Edits to a nanobody against a stress-response A/B barrel protein

Target, a stress-response A/B barrel domain-containing protein from Gammaproteobacteria: MIRHILLIAFKPDTKPARIDAVRTAFLAIPHQVSGVTAVEWGENDSPEGRDDGFTHTVLMTFADEAARQRYLPHPDHDALKAIFRPVLARIIVLDYTLQAGDAVTV

Starting binder, a nanobody (VHH) of 119 residues: QVQLQESGGGLVQAGGSLRLSCAASGYSFSDADFGWYRQAPGKEREFVAAITDSGGTFYADSVKGRFTISRDNAKNTVYLQMNSLKPEDTAVYYCAATWIRGFRVTTYWGQGTQVTVSS

This is the structural model for those sequences.
């Protein structure tokens, strides 16, 4: 299981409708790309003042490495990039493979 | 020092065709996304078409099936083939380039080229 994490800052004056179009495109990915098992969209509401101006996050889950390899060159991923990148000011992308023992649920 | 220069605009009769070019310099062309935007007098600039660094293409509904965006990484040039032109396509057309370097996403604009479609 692979986590794909995006921290997003949109350009100043990006219209809310454009942000919603990006949100909708991300949330559609699990229905479009086999092995993308989850997508979460979040507005940053951290009170700590340590976010460096990032306003949104996306958490995407791949079932395995094969799913990530399908997603990265996928036409629907290209479609998402064309909607997303024109309104994007800054982005950080981190991925990790979840290992046995690296998660706790209480 | 990124520069975008549009060319290929002009006057054309309705139903005609034009091919716009956008020559890019001053950064890595193959790593950029490109788009075409247009602005008619008294209106806001609107999206026309985009092409990603991976070659994916997207179009405004008003131009789907008539316009085709393409890129030639060897010539550092983006094209907009405009077919079946209508008077409502009359506008200044702008090329835009977007790329990610480090954590920053930067967009650069050309000066624009006029397209006039007469009935």
């Amino acid at each position: 299981m692979i986590r794909h994490i995006l921290l997003i800052a949109f350009k100043p004056d990006t219209k809310p409708a454009r942000i919603d179009a990006v949100r909708t495109a991300f949330l559609a990915i699990p229905h479009q790309v086999s092995g993308v098992t989850a997508v979460e969209w979040g507005e940053n509401d951290s009170p700590e003042g340590r976010d460096d101006g990032f306003t949104h996050t996306v958490l995407m889950t791949f079932a395995d490495e094969a799913a990530r390899q399908r997603y990265l060159p996928h036409p629907d991923h290209d479609a998402l990039k064309a909607i997303f990148r024109p309104v994007l000011a800054r982005i950080i992308v981190l991925d990790y493979t979840l290992q046995a023992g690296d998660a706790v649920t209480v | 020092q990124v520069q975008l220069q549009e060319s290929g605009g002009g006057l054309v009769q309705a139903g005609g065709s034009l091919r716009l070019s956008c020559a890019a310099s001053g950064y890595s062309f193959s790593d950029a996304d490109f788009g075409w935007y247009r602005q008619a007098p008294g209106k806001e600039r609107e999206f026309v078409a985009a092409i990603t660094d991976s070659g994916g293409t997207f179009y405004a509904d008003s131009v789907k099936g008539r316009f085709t965006i393409s890129r030639d990484n060897a010539k550092n040039t983006v094209y907009l083939q405009m077919n079946s032109l209508k008077p409502e396509d009359t506008a200044v057309y702008y090329c835009a380039a977007t790329w990610i370097r480090g954590f920053r996403v930067t967009t650069y604009w050309g000066q624009g080229t006029q397209v006039t479609v007469s009935s």

The site on the target took in Arg18, Asp78, Lys81, Ala82, Ile83, Arg85 and Pro86 in helices, Ala89, Arg90, Ile91 and Ile92 in a strand, and Lys11, Lys15 and Leu88 in loops. Residues are numbered sequentially along each chain, without an antibody numbering scheme.

Every structure and outcome described here was predicted by a structural model, and none was verified by measurement. At each step a script made an edit to the best design so far, called the template, and the variant was compared with that template. The first template was the starting binder, which the model could not place on the target with confidence.

1. The read on Asp33Ser, in the binder's CDR1, was a probable loss in predicted affinity. The edit exchanged a negatively charged carboxylate for a short, neutral hydroxyl. Neither version had a dependable placement, so no particular contact could be blamed, although giving up an acid may have been unhelpful against a site rich in lysine and arginine. The template kept Asp33.

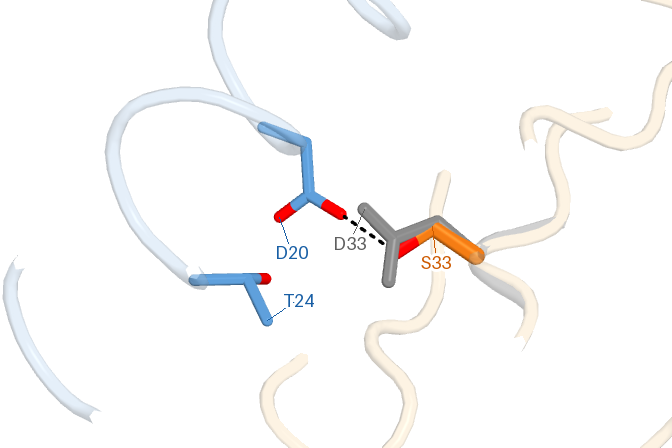
Asp33Ser with the old binder laid onto the new pose, showing the old side chain in gray, the new one in orange, and target Asp20 and Thr24 in blue. Here and below, any dashes link polar atoms that lie close in one sampled model; some don't hold up in repeat predictions, and the text doesn't count them.

2. The model estimated that Val105Phe, in CDR3, diminished binding. A compact, branched hydrophobic side chain gave way to a much larger aromatic ring. The binder's position was uncertain both before and after, which left no contacts to explain the result. Val105 stayed.

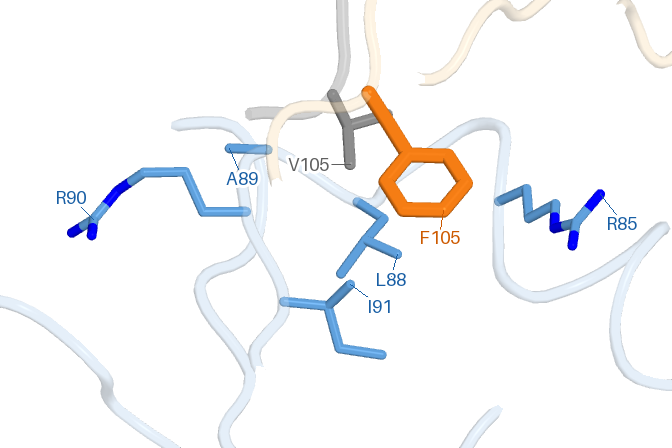
Val105Phe, with target Arg85, Leu88, Ala89, Arg90 and Ile91.

3. With Thr98Glu in place near the start of CDR3, the binder was predicted to underperform the template. The edit put a longer, negatively charged side chain where a small polar one had been, and again neither complex was reliable enough to interpret. Extra negative charge was evidently not sufficient in itself, even against this basic site. The edit was dropped.

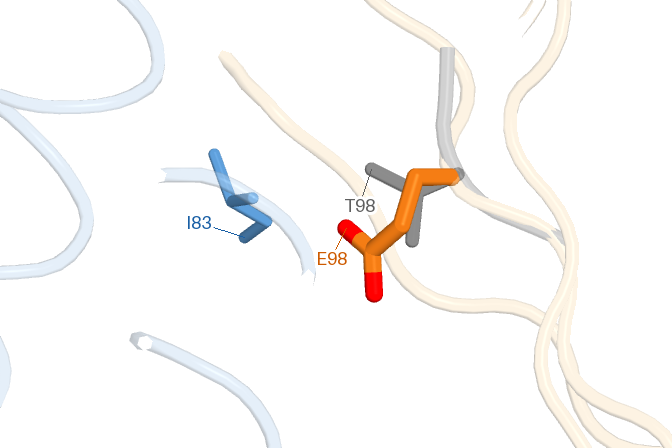
Thr98Glu with the old binder laid onto the new pose, shown with target Ile83.

4. With Val105Tyr in place in CDR3, predicted binding fell. The model still could not settle on a placement. Tyrosine and phenylalanine had now both fared worse than valine, so their shared bulk, or the loss of valine's preference for an extended backbone, seemed a likelier cause than the tyrosine hydroxyl. The starting binder remained the template.

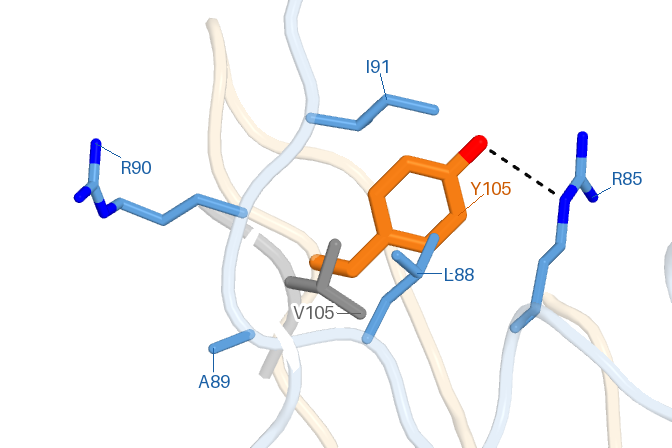
Val105Tyr, with target Arg85 and Leu88 through Ile91.

5. Thr107Asp, toward the end of CDR3, read as a probable gain in predicted affinity. Whereas the threonine version had no trustworthy placement, the variant took up a defined position in which binder Asp107 formed a salt bridge with target Lys11. A carboxylate can pair with the positive charge of lysine as a threonine hydroxyl cannot, and this pairing plausibly helped to locate the binder. Set beside step 3, the result suggested that an added acid helped only when suitably positioned. The variant became the template.

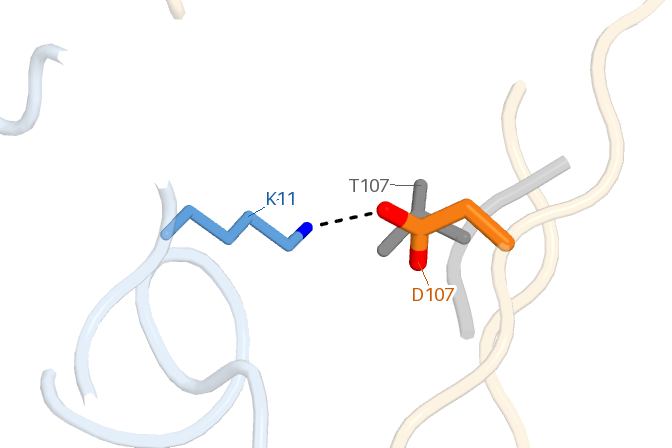
Thr107Asp, with target Lys11.

6. By the model's estimate, Phe103Thr in CDR3 did not appreciably change binding. Both residues made a backbone-to-backbone hydrogen bond with target Ile91 and rested against target Ile92, so neither contact required the ring. Elsewhere the interface shifted. Binder Phe58 gained contact with target Asp78 and Ala79 while leaving Ile83, binder Phe47 came away from target Pro86, and binder Thr52 came away from target Ala82. These gains and losses may have offset one another. The template kept Phe103.

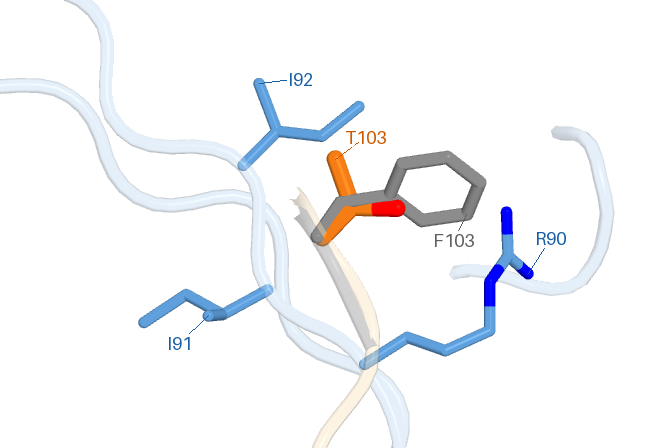
Phe103Thr, with target Arg90, Ile91 and Ile92.

7. With Phe58Asn in place in CDR2, the binder was predicted to outbind the template. Phenylalanine had lain against the target's helical Ala82 and Ile83, and asparagine lay against the same residues, so the contacts alone did not explain the gain. One possibility was that a small polar amide fitted beside the helix more easily than a bulky ring and was better suited to partial exposure to water. Asn58 was carried forward.

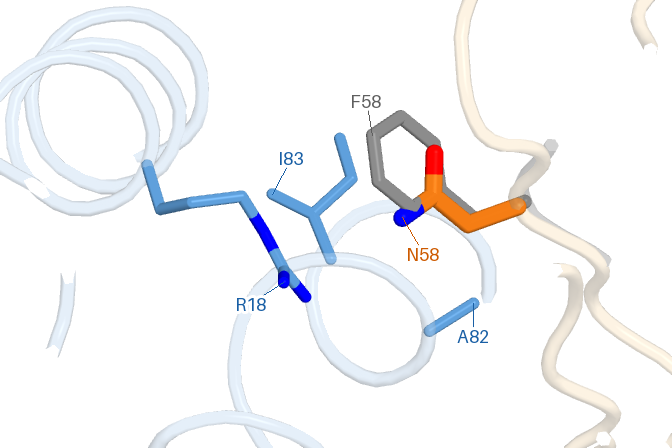
Phe58Asn, with target Arg18, Ala82 and Ile83.

8. With Phe103Thr in place, this time on the template carrying Asn58, predicted binding rose. Threonine preserved the main-chain hydrogen bond to target Ile91 and the contact with Ile92, and it now also nestled against Ile91. Its branched side chain favors the extended conformation used in strand pairing, which may have suited this edge of the target. The same edit had been neutral in step 6, and the two templates differed only at binder position 58, so its value appeared to depend on that residue. Thr103 joined the template.

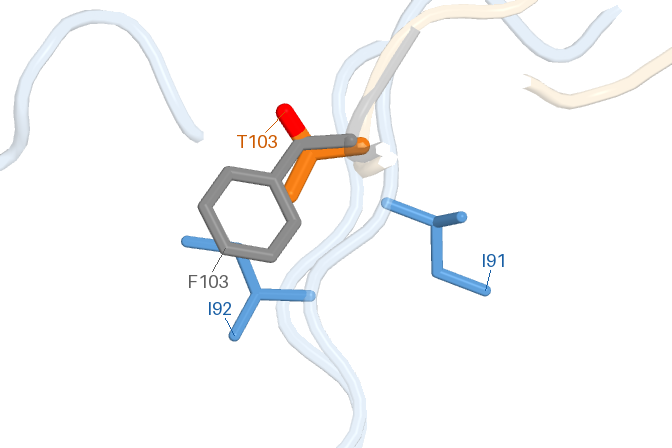
Phe103Thr, with target Ile91 and Ile92.

9. The read on Ile100Thr, in CDR3, was a probable loss in computed affinity. Isoleucine had only grazed target Arg85, Leu88 and Ile91, but the smaller, more polar threonine held no lasting contact with the target at all. Even light hydrophobic cover over these residues, which could include the nonpolar stem of the arginine, seemed to be worth having. Ile100 was retained.

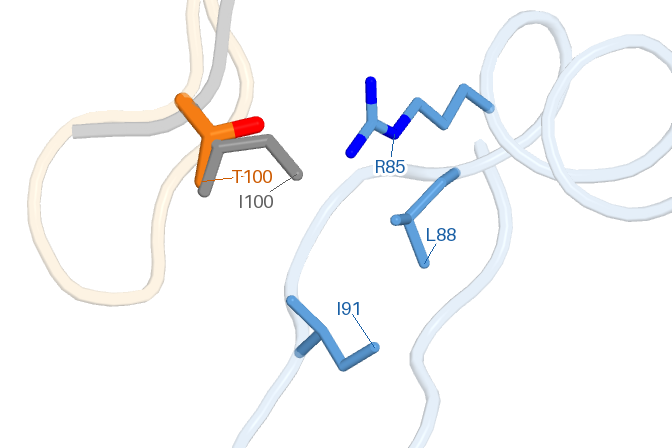
Ile100Thr, with target Arg85, Leu88 and Ile91.

10. The model estimated that Trp99Tyr, in CDR3, boosted binding. Neither the tryptophan nor the tyrosine touched the target consistently, so direct contacts offered no explanation. The smaller aromatic side chain may have helped the loop adopt the shape that presented its other residues to the target, though this was conjecture. Tyr99 was carried forward.

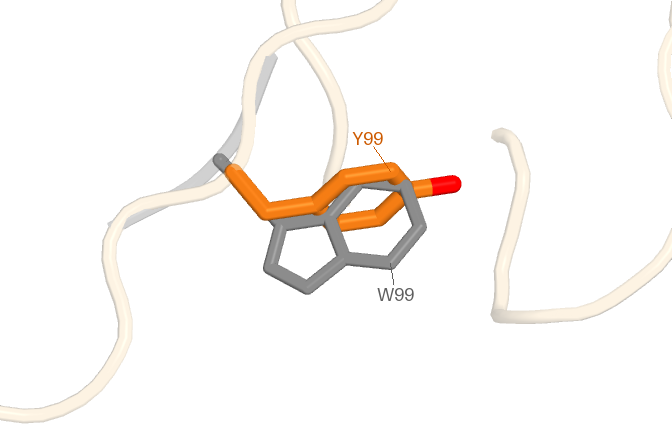
Trp99Tyr, with no target residue near enough to be drawn.

11. With Asp53Gly in place in CDR2, the binder appeared to match the template in predicted binding. The aspartate had formed a salt bridge with target Arg85 while also sitting near the negative charge of target Asp78. Glycine gave up both the attraction and the repulsion and made no regular contact of its own. The side chain therefore seemed to contribute little on balance. The template kept Asp53.

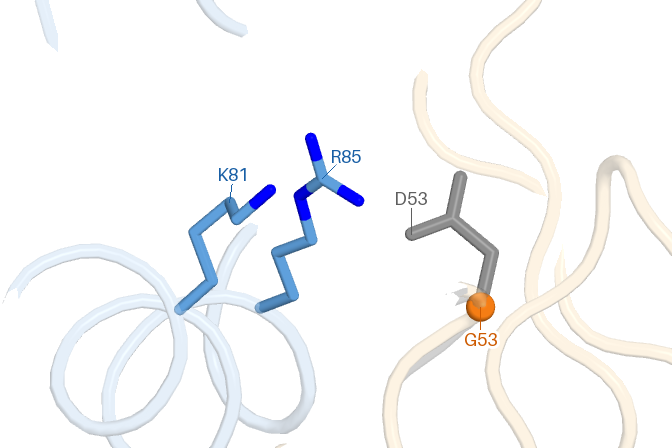
Asp53Gly, with target Lys81 and Arg85.

12. With Thr57Gln in place in CDR2, predicted binding stayed level. Threonine had made only glancing contact with target Ala82, and the longer glutamine did the same. Its amide found no new partner, as might be expected of a position on the rim of the interface. The edit was not kept.

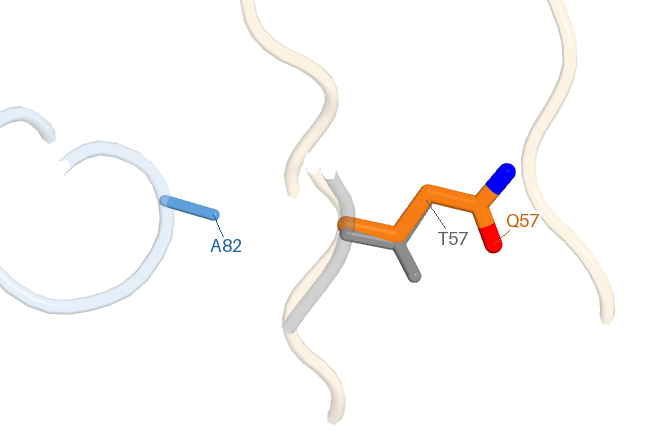
Thr57Gln, with target Ala82.

13. Asp53Glu, in CDR2, probably made no real difference to predicted affinity. The longer acid kept the salt bridge to target Arg85, added one to target Lys81, and no longer sat close to target Asp78. That looked like better electrostatics, yet the outcome did not follow the contacts. Exposed salt bridges often repay little more than the cost of shedding water and ordering flexible side chains, which would fit the similar showing of glycine, aspartate and glutamate here. Asp53 stayed.

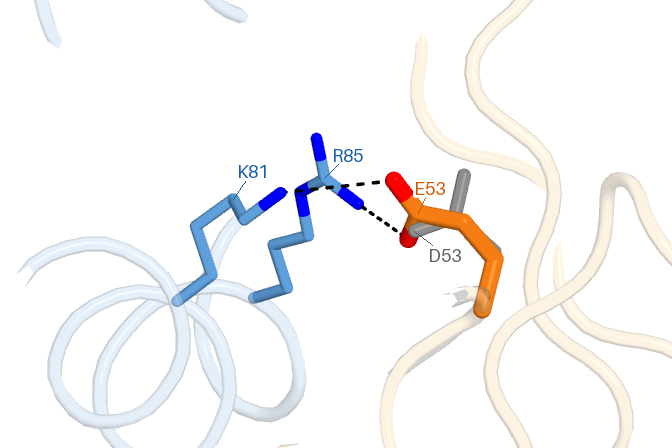
Asp53Glu, with target Lys81 and Arg85.

14. By the model's estimate, Asp33Tyr in CDR1 weakened binding. The aspartate had made a salt bridge with target Arg85, whereas tyrosine hydrogen-bonded to target Lys81 and Arg85 and leaned against both. In CDR2, binder Thr52 gained contact with target Asp78, but binder Asp53 lost its salt bridge to Arg85 and binder Ser54 lost its hydrogen bond to Asp78. The ring's new contacts apparently did not make up for the lost charge pairing and the disturbance nearby. Serine had also fared worse in step 1, which pointed to the negative charge as the useful feature. Asp33 was retained.

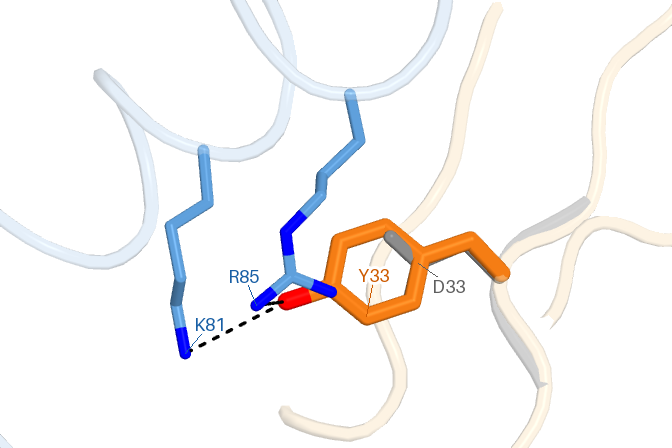
Asp33Tyr, with target Lys81 and Arg85.

15. With Ala50Leu in place in CDR2, the binder was predicted to underperform the template by a wide margin. Alanine had lightly brushed target Ala82 and Pro86, while leucine pressed against Ala82. Binder Asp53 picked up a salt bridge with target Lys81, but the binder's framework Phe47 lost its contacts with target Arg18 and Pro86, and binder Asn58 parted from target Ile83. The likely reading was that leucine acted as a wedge, holding the neighboring surface off the helix where a methyl group had allowed a close approach. Ala50 stayed.

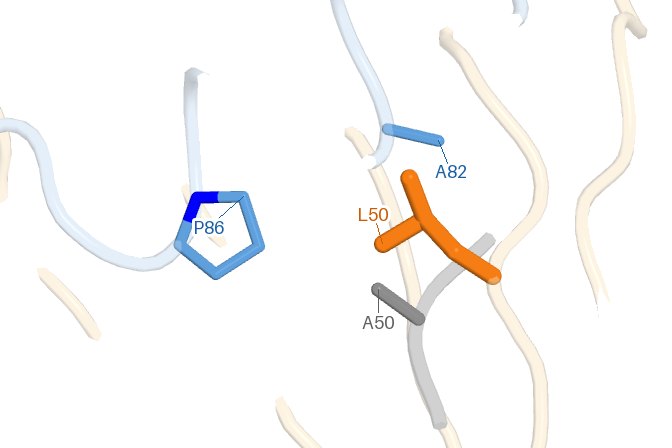
Ala50Leu, with target Ala82 and Pro86.

16. With Thr106Tyr in place in CDR3, predicted binding fell sharply. Threonine had made no persistent contact with the target, yet with tyrosine the model could no longer place the binder reliably. No lost contact of the threonine could account for this. The position lay between binder Val105 and Asp107, so a large ring may have distorted the stretch of loop that ran from the target's strand toward its Lys11. The template kept Thr106.

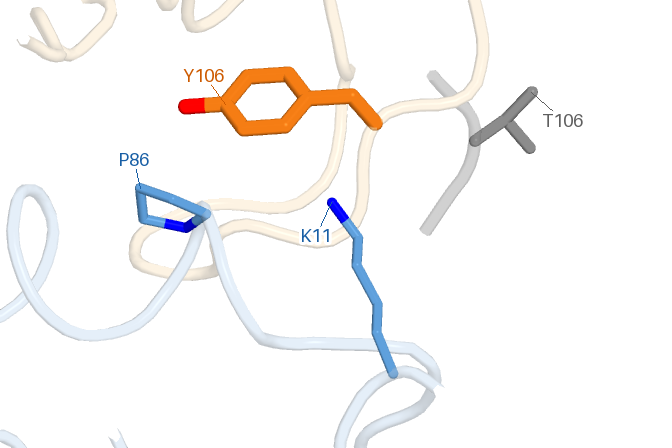
Thr106Tyr with the variant laid onto the earlier design's pose, shown with target Lys11 and Pro86.

17. The read on Thr103Tyr, in CDR3, was a probable loss in modelled affinity. The backbone hydrogen bond to target Ile91 survived, as did the contact with Ile92, but the ring lay against target Arg90 and gave up threonine's packing with Ile91. In templates carrying Asn58, both phenylalanine and tyrosine had now lacked that packing and ranked below threonine. This supported the idea that a small, branched side chain sat better along the strand. Thr103 stayed.

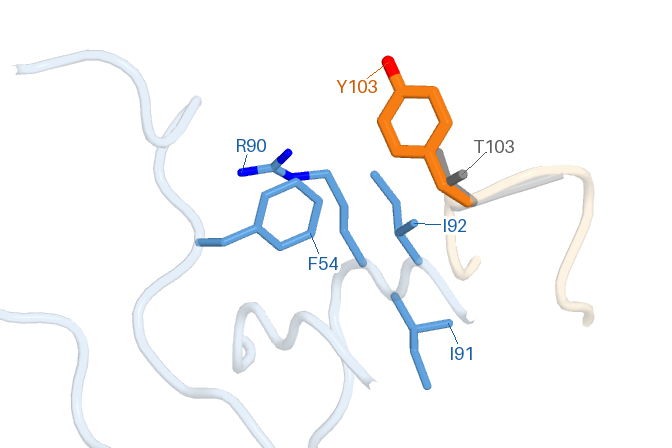
Thr103Tyr, with target Phe54, Arg90, Ile91 and Ile92.

18. The model estimated that Asn58Asp, in CDR2, left binding about the same. Aspartate is nearly identical to asparagine in shape, and it rested against target Ala82 and Ile83 just as asparagine had. Taken with step 7, this suggested that a small polar side chain suited the position whether it was neutral or acidic. The template kept Asn58.

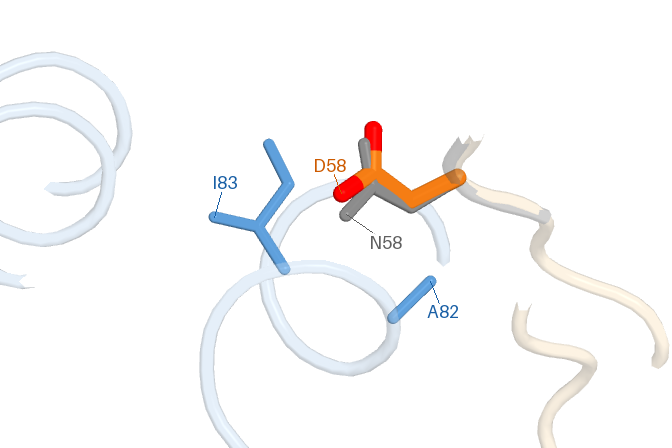
Asn58Asp, with target Ala82 and Ile83.

The best design overall carried Phe58Asn, Trp99Tyr, Phe103Thr and Thr107Asp. It ranked far above the starting binder in predicted binding, and its interface was modelled with confidence.

Final binder: QVQLQESGGGLVQAGGSLRLSCAASGYSFSDADFGWYRQAPGKEREFVAAITDSGGTNYADSVKGRFTISRDNAKNTVYLQMNSLKPEDTAVYYCAATYIRGTRVTDYWGQGTQVTVSS

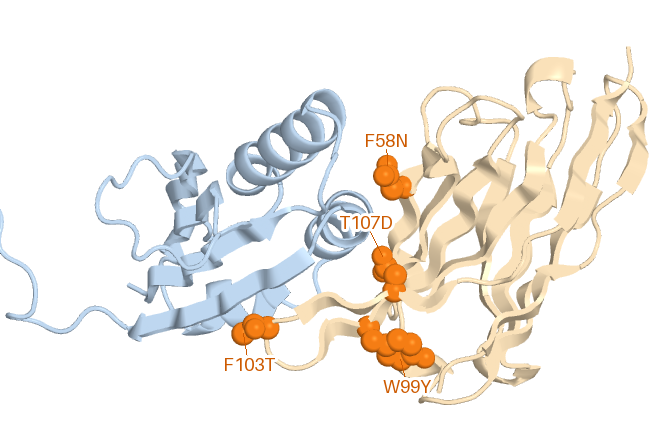
The whole final complex, with the target in pale blue, the binder in pale orange, and the side chains that differ from the start as orange spheres.

The predictions favored a binder that paired its CDR3 with the target's strand. Binder Thr103 and Val105 made backbone hydrogen bonds with target Ile91 and Ala89 respectively, with Thr103 lying against Ile91 and Ile92 and Val105 against Leu88 and Ala89. Compact, branched side chains were preferred to aromatic ones at both positions, although at 103 this preference emerged only with Asn58 present. Between them, binder Arg104 rested against target Arg90 despite their like charges, an arrangement that no edit tested. Nearby, the model preferred hydrophobic isoleucine to threonine at binder position 100, against target Arg85.

The predictions also favored acids at particular places: binder Asp107 opposite target Lys11, and binder Asp33 opposite target Arg85. The binder's framework added a salt bridge from Glu44 to target Lys15 and packing from Phe47 against target Arg18 and Pro86, though neither residue was varied. Along the target's helix, small CDR2 side chains fared best, with alanine at binder position 50 and asparagine or aspartate at 58. Binder Thr52, Ser54 and the backbone of Gly56 supplied hydrogen bonds to target Asp78, while binder positions 53 and 57 were indifferent to the edits tried.

What the predictions disfavored was removing the charge at binder position 33, trading isoleucine for a smaller polar residue at 100, and placing rings at 58, 103 or 105. The largest predicted losses came from added bulk, with leucine at 50 and tyrosine at 106. Residues without regular target contact also needed care, since the model preferred tyrosine to tryptophan at 99 and strongly preferred threonine to tyrosine at 106.